Designing a nanobody against a bacterial DUF1844 protein

A single leucine sits at the centre of this site, on a helix near the end of the target chain, with lysines nearby and an aspartate just beyond. Our target is a bacterial DUF1844 domain-containing protein, and our binder is a nanobody. Every structure and binding effect here is predicted by computer, and none is measured in a laboratory.

Target sequence: MSRDQDDFFSNLITFSTFILSLNTAALIHLGELPDPITNKKEINLLLAKQTIDTIEMLKEKTKGNLTLDEERLLNTILYELKLKFLKVAD

Starting nanobody: QVQLQESGGGLVQAGESLRLSCAASGGTSRLKALGWFRQAPGKEREFVASINTIFEDTYAMDFVKGRFTISRDNSKNTLYLQMNSLKPEDTAVYYCAADERPSRLGFLGGYDYWGQGTQVTVSS

In silico complex, binder last:
Amino acid sequence: MSRDQDDFFSNLITFSTFILSLNTAALIHLGELPDPITNKKEINLLLAKQTIDTIEMLKEKTKGNLTLDEERLLNTILYELKLKFLKVAD
Amino acid sequence: QVQLQESGGGLVQAGESLRLSCAASGGTSRLKALGWFRQAPGKEREFVASINTIFEDTYAMDFVKGRFTISRDNSKNTLYLQMNSLKPEDTAVYYCAADERPSRLGFLGGYDYWGQGTQVTVSS
């Protein structure tokens, strides 16, 4: 069993680490980060929007059930991703 | 091509409400930012509120926050401004504006499409 694969799946899975993984995926689709498989920066606004909408859906589904730190992270990520999206979509 | 037509203005007394409408036509799927502006006599035109069509987030100036609500009807290509608790200082011509660039979040000037305006007069 590979230790690198175990580390990937055995990292602490929290709401915050999951949201951060979605933030990374959105940044990849916005062309801010390279795709880890192709090693290229490519813009895919459809997938970026889908990822941002997923984060927004999770905010709604968790309403009233988040710590202050989790809520602040969510709000900051959504604000920054939406601004980046709007600038790329110009 | 794109045309914006405001309606719903009029004369009201302080404390009353009005709802402004802006009907959009002529290629409205390209419009990504929609907003309301106003201009009082002898004053510069000022931003009131905006909505982007991508995320449906709204932005409004502090002087109207809590009193005015911007919204849109998803099926009708219509932008609304619900104006509650009106004050004499809200007296102005109200303009609907739109832009194909979604990053237009209520900055002074820079929208490409404008309506003709509708007069709102609030008497004390």

Residues are numbered sequentially along each chain, without an antibody numbering scheme. That central leucine is the target's Leu86, and two binder loops meet on it. CDR2 also reaches the target's Lys49, Ile52, Lys82 and Phe85, while CDR3 reaches its Ala89 and Asp90. Every substitution is made in the binder, on the best design so far, which we call the current lead.

Step 1. We begin with Asp57 to Glu in CDR2. The aspartate rests against the target's Lys82 and forms a salt bridge with it. Computed binding goes down sharply, and the variant has no reliable pose. The charge is unchanged, so the extra side-chain length is the likely problem.

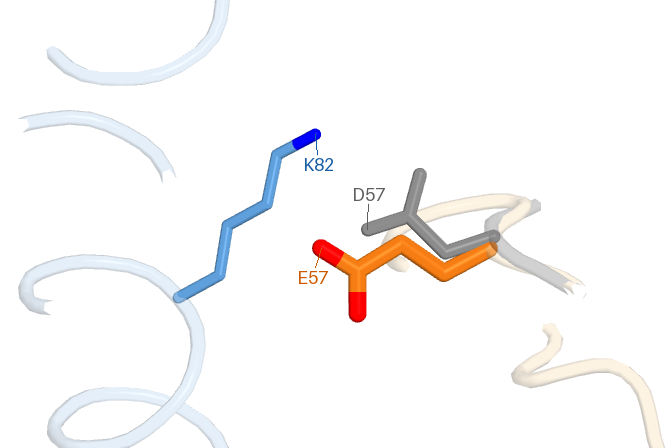
Asp57 to Glu, overlaid on the lead's pose beside Lys82, with the old side chain gray, the new one orange and target residues blue. Throughout, dashed lines are the polar contacts of just the one model drawn; the text follows the consensus of the predictions, so the two can differ.

Step 2. Next come Phe55 to Asp in CDR2 and Pro102 to Phe in CDR3. The phenylalanine lies against the target's Lys49, Ile52, Lys82, Phe85 and Leu86, and the proline against its Leu86, Ala89 and Asp90. Computed binding goes far down, with no trustworthy placement. A charge probably suits the first patch poorly, though a ring could also crowd the second.

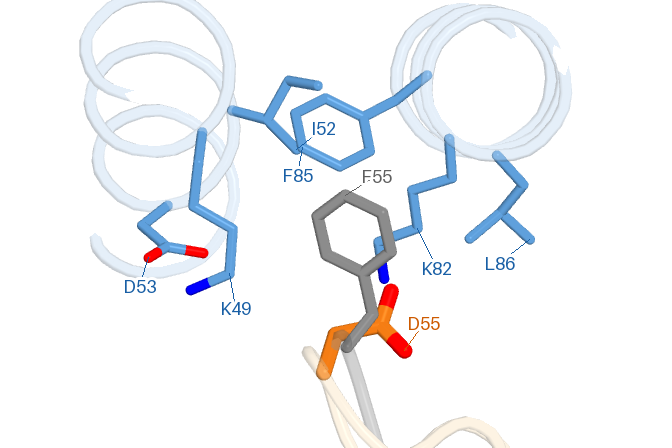
Phe55 to Asp, overlaid on the lead's pose, with target Lys49, Ile52, Lys82, Phe85 and Leu86.

Step 3. Now we try Phe55 to Leu, Asp57 to Leu and Leu105 to Ile. These alter the broad aromatic contact, the salt bridge and a CDR3 contact with the target's Leu86. Down goes computed binding, by a wide margin, and the pose is uncertain. Leucine cannot pair with a lysine's charge, but that is only one possible cause.

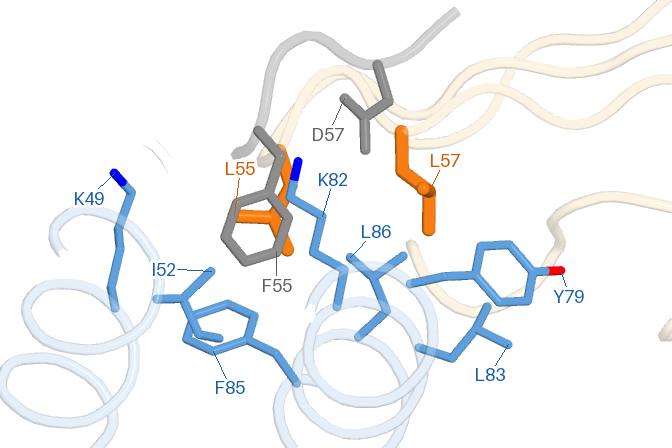
Phe55 to Leu and Asp57 to Leu, with target residues including Lys82, Phe85 and Leu86.

Step 4. Here is Phe55 to Ala alone, trimming the ring that lies between the target's Ile52, Phe85, Leu86 and two lysines. Computed binding goes down steeply, and no dependable pose emerges. We can infer that the ring is an anchor, covering hydrophobic residues and the lysines' carbon stems as a methyl group cannot.

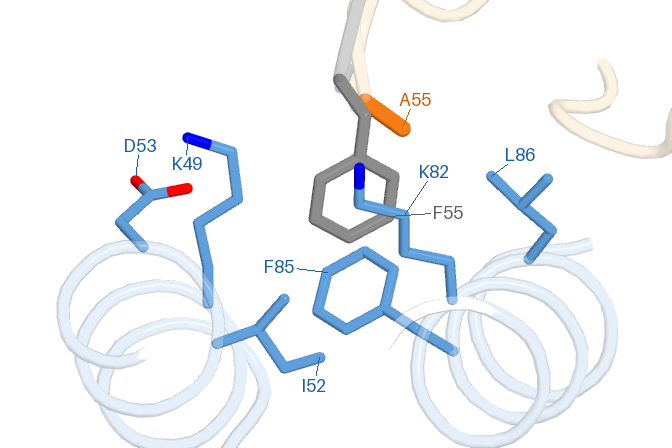
Phe55 to Ala, overlaid on the lead's pose, with target Lys49, Ile52, Lys82, Phe85 and Leu86.

Step 5. We combine Phe55 to Leu, Arg101 to Lys and Ser103 to Thr. Away from the ring's patch, the arginine leans on the target's Asp90. The serine touches its Leu86 and makes hydrogen bonds to Asp90, one involving backbone. The result is that computed binding goes a long way down, without a credible pose. Each substitution keeps its chemical class, which suggests that shape matters somewhere among the three.

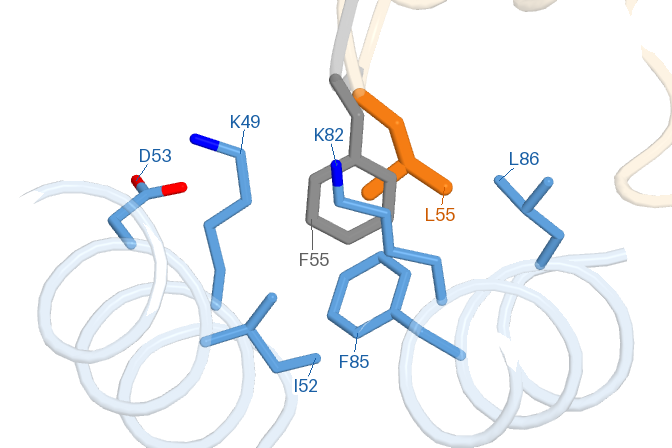
Phe55 to Leu, overlaid on the lead's pose, with target Lys49, Ile52, Lys82, Phe85 and Leu86.

Step 6. Consider Asn52 to Ile and Leu105 to Trp, two binder positions that both contact the target's Leu86. Computed binding goes down heavily, and the model cannot place the variant with confidence. A leucine might seem to invite hydrophobic neighbours, but there may be no room for branching or bulk here.

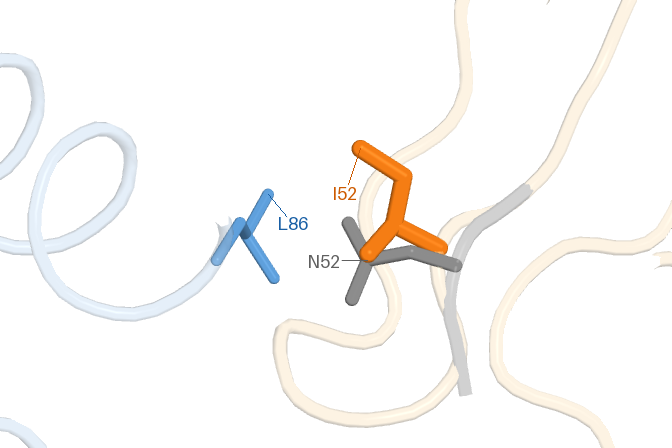
Asn52 to Ile, overlaid on the lead's pose, beside target Leu86.

Step 7. Arg101 to Glu reverses the charge of a residue lying against the target's Asp90. With this one substitution, computed binding goes far down and the pose becomes unreliable. Repulsion between the two acidic groups is a plausible reason, as is losing the arginine's packing.

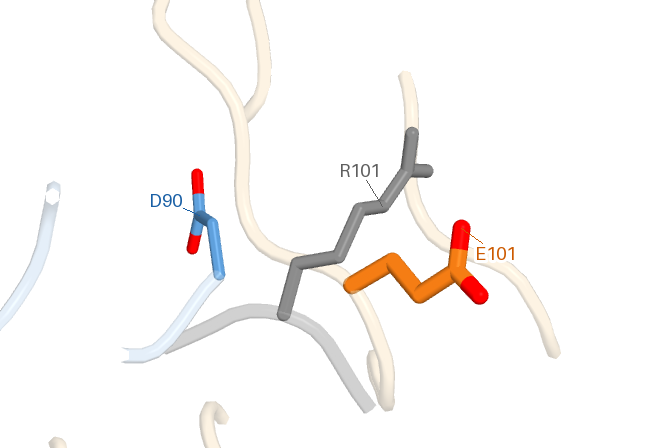
Arg101 to Glu, overlaid on the lead's pose, beside target Asp90.

Step 8. Staying in CDR3, we make Pro102 to Ile and Ser103 to Asn. The old pair covers the target's Leu86, Ala89 and Asp90 and supplies the hydrogen bonds. Computed binding goes down sharply, leaving no convincing pose. Proline restricts the backbone and serine fits tight spaces, so either substitution could unsettle the loop.

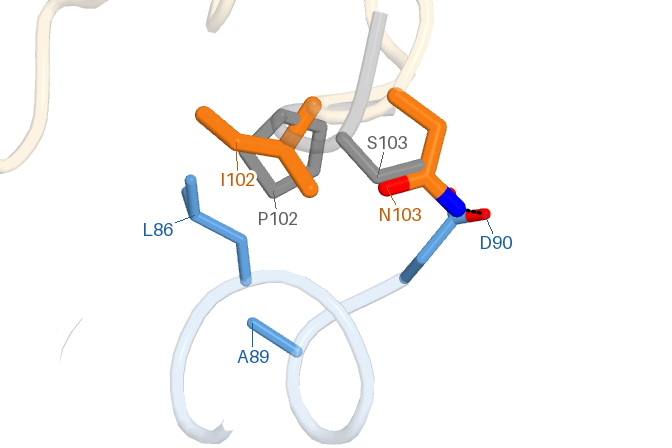
Pro102 to Ile and Ser103 to Asn, with target Leu86, Ala89 and Asp90.

Step 9. We make Arg30 to Ser in CDR1, with Leu105 to Ala and Gly109 to Val in CDR3. Only the leucine has a steady contact, with the target's Leu86. Computed binding goes up by a large margin, and all three substitutions enter the current lead. None of the new residues touches the target consistently, so contacts do not explain the gain. CDR3 may settle more comfortably, but we cannot credit any one substitution.

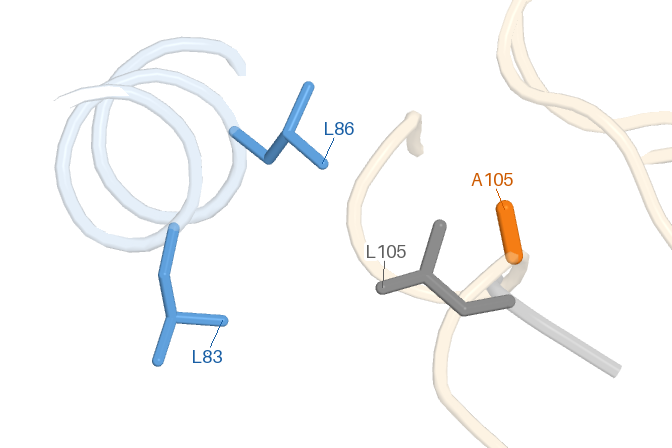
Leu105 to Ala, with target Leu83 and Leu86.

Step 10. In CDR2 we try Asn52 to Phe, Ile54 to Met and Phe55 to Glu. All three old residues touch the target's Leu86, and the latter two share its Lys49 and Phe85. Against the current lead, computed binding goes down steeply, with no reliable pose. Losing the anchoring ring could be enough, so we learn little about the other two.

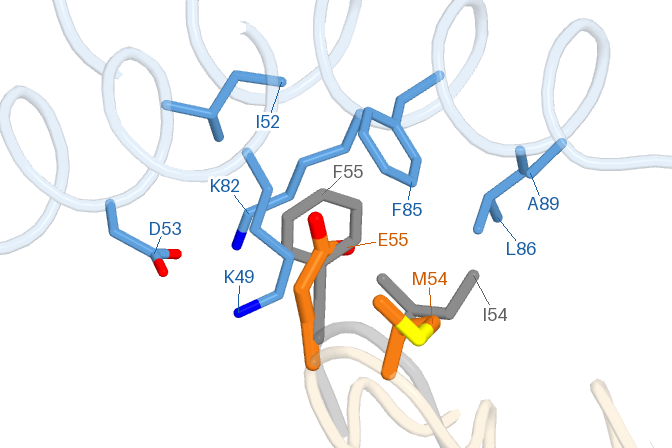
Phe55 to Glu and Ile54 to Met, overlaid on the lead's pose, with target residues including Lys49, Phe85 and Leu86.

Step 11. Gly106 to Val adds a side chain at a CDR3 position with no steady target contact. Computed binding goes up clearly, and the valine joins the current lead. It now nestles against the target's Leu83. The gain probably comes from this added hydrophobic contact, perhaps helped by a stiffer loop.

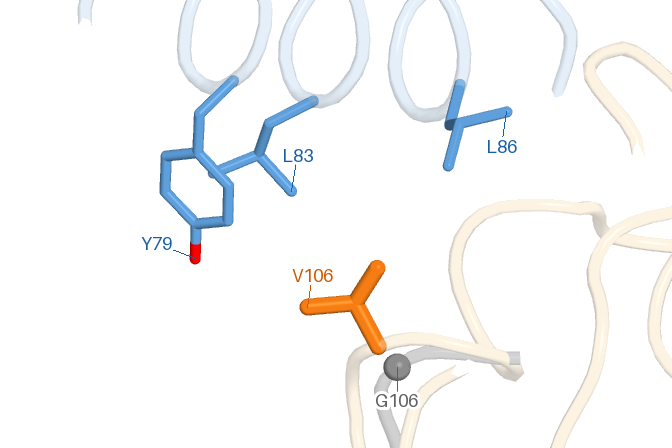
Gly106 to Val, with target Tyr79, Leu83 and Leu86.

Step 12. Next are Asn52 to His, Phe55 to Tyr and Pro102 to Val, replacing three binder residues that contact the target's Leu86 and, between them, much of the site. Computed binding goes far down, and the placement is doubtful. Tyrosine keeps the ring but adds a hydroxyl that may be hard to bury, although either companion could be responsible.

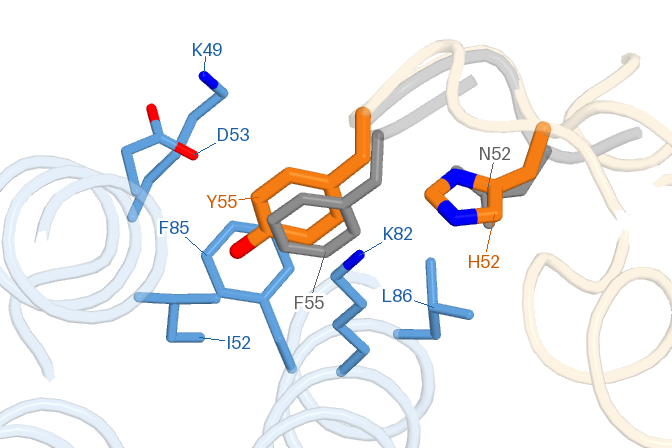
Phe55 to Tyr and Asn52 to His, with target residues including Lys82, Phe85 and Leu86.

Step 13. We pair Tyr59 to Ser with Arg101 to Asn. The tyrosine only grazes the target's Leu86, while the arginine rests on its Asp90. By a large margin, computed binding goes down, and no firm pose appears. As with glutamate, losing the long, positive side chain at 101 may hurt, though the tyrosine could also support CDR2.

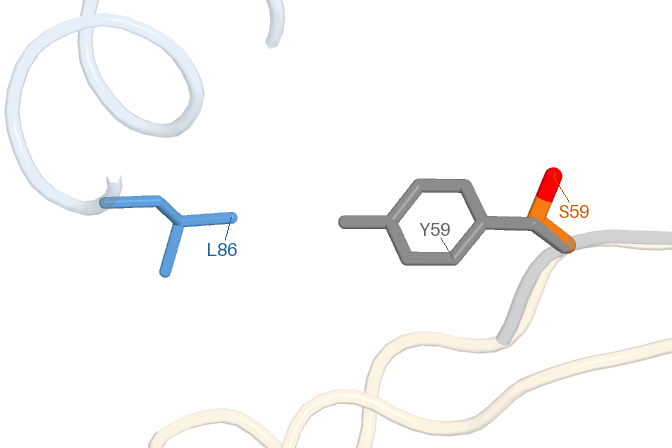
Tyr59 to Ser, overlaid on the lead's pose, near target Leu86.

Step 14. We revisit Asp57 to Glu in the current lead, where the aspartate still forms its salt bridge to the target's Lys82. Computed binding goes down sharply. The glutamate keeps the bridge and also lies against the lysine, while the binder's Ser103 trades packing on Leu86 for packing on Asp90. The longer side chain may nudge the binder out of position, so preserving a salt bridge does not guarantee the fit.

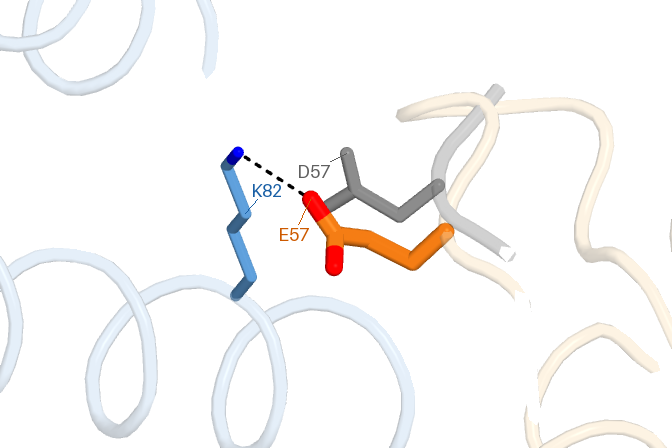
Asp57 to Glu, beside target Lys82.

Step 15. Now take Phe55 to Leu, Tyr59 to Asn and Phe107 to Ile. The old residues provide the CDR2 anchor, a glancing contact with the target's Leu86 and packing against its Lys87. Computed binding goes down heavily, without a trustworthy pose. Leucine may be too small to replace the ring at 55, but we never see it tested alone.

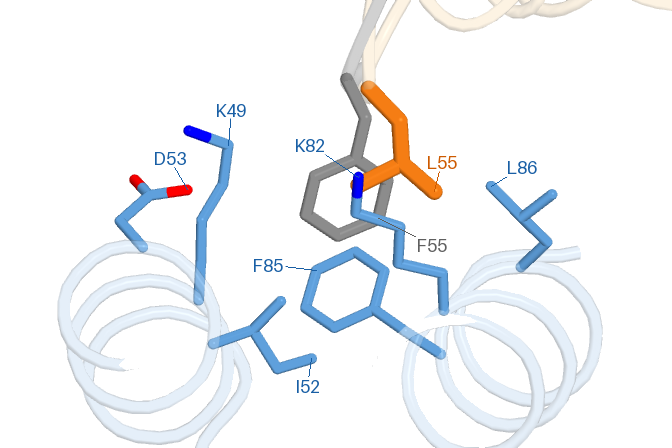
Phe55 to Leu, overlaid on the lead's pose, with target Lys49, Ile52, Lys82, Phe85 and Leu86.

Step 16. We make Asn52 to Asp and Glu56 to Gly in CDR2. The asparagine touches the target's Leu86, and the glutamate has no steady partner. Computed binding goes up plainly, and both pass into the current lead. Asp52 keeps the contact and Gly56 adds none, so contacts leave the reason open. Aspartate preserves asparagine's shape, unlike the earlier replacements, and glycine may ease the loop's turn.

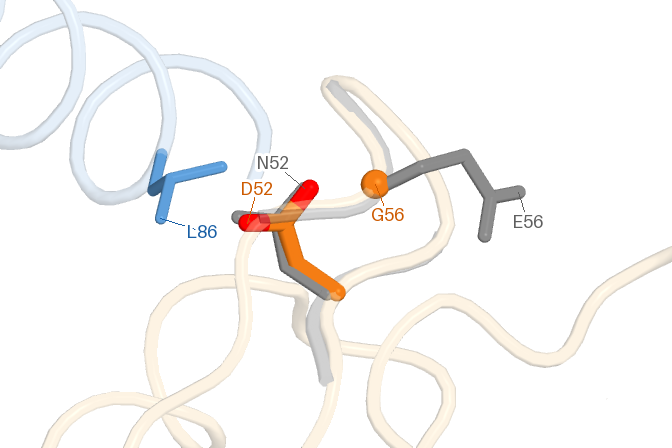
Asn52 to Asp and Glu56 to Gly, with target Leu86.

Step 17. Phe55 to Lys puts a flexible, charged chain where the ring meets the target's Lys49, Ile52, Lys82, Phe85 and Leu86. Computed binding goes far down, and the pose is unreliable. As with alanine, the lost ring is the likely cause, perhaps worsened here by a positive charge between two lysines.

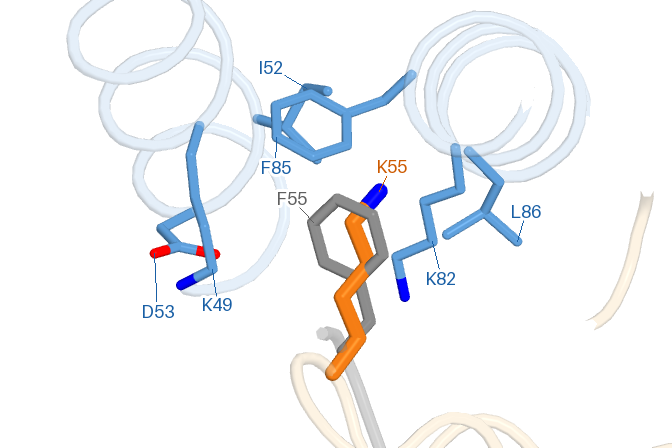
Phe55 to Lys, overlaid on the lead's pose, with target Lys49, Ile52, Lys82, Phe85 and Leu86.

The best design overall comes from step 16. It carries Arg30 to Ser, Asn52 to Asp, Glu56 to Gly, Leu105 to Ala, Gly106 to Val and Gly109 to Val. Its computed binding is far above that of the start, and its interface is modelled with confidence.

Final nanobody: QVQLQESGGGLVQAGESLRLSCAASGGTSSLKALGWFRQAPGKEREFVASIDTIFGDTYAMDFVKGRFTISRDNSKNTLYLQMNSLKPEDTAVYYCAADERPSRAVFLVGYDYWGQGTQVTVSS

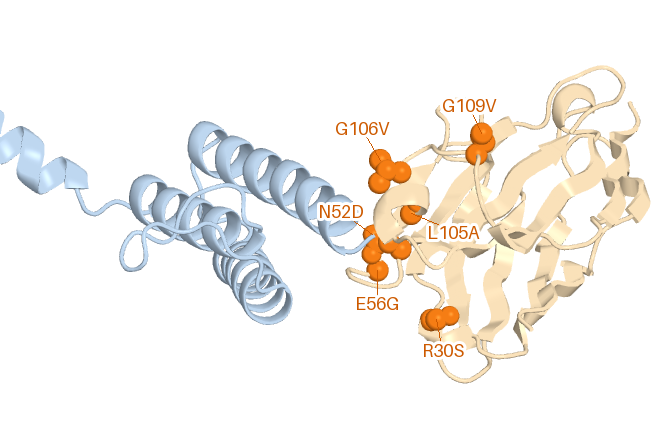
The whole final complex, with the target pale blue, the binder pale orange and side chains that differ from the start as orange spheres.

So what does this target want? In CDR2, the predictions favor Phe55 on the hydrophobic patch around the target's Ile52, Phe85 and Leu86, and a short acid, Asp57, opposite its Lys82. In CDR3, they favor Arg101 beside the target's Asp90 and a compact hydrophobic residue, Val106, against its Leu83. The binder's Ile54, Pro102 and Ser103 complete the modelled interface, with the serine hydrogen-bonding to Asp90 and touching Leu86 and Lys87. These three seem worth keeping, though none is tested alone. Also from grouped substitutions comes a tentative preference for a small polar residue at binder position 52 and a small one at 105.

The predictions argue against removing the ring at binder position 55, lengthening the acid at 57 or placing an acid at 101. They favor keeping these core contacts and looking for gains in the loop positions around them.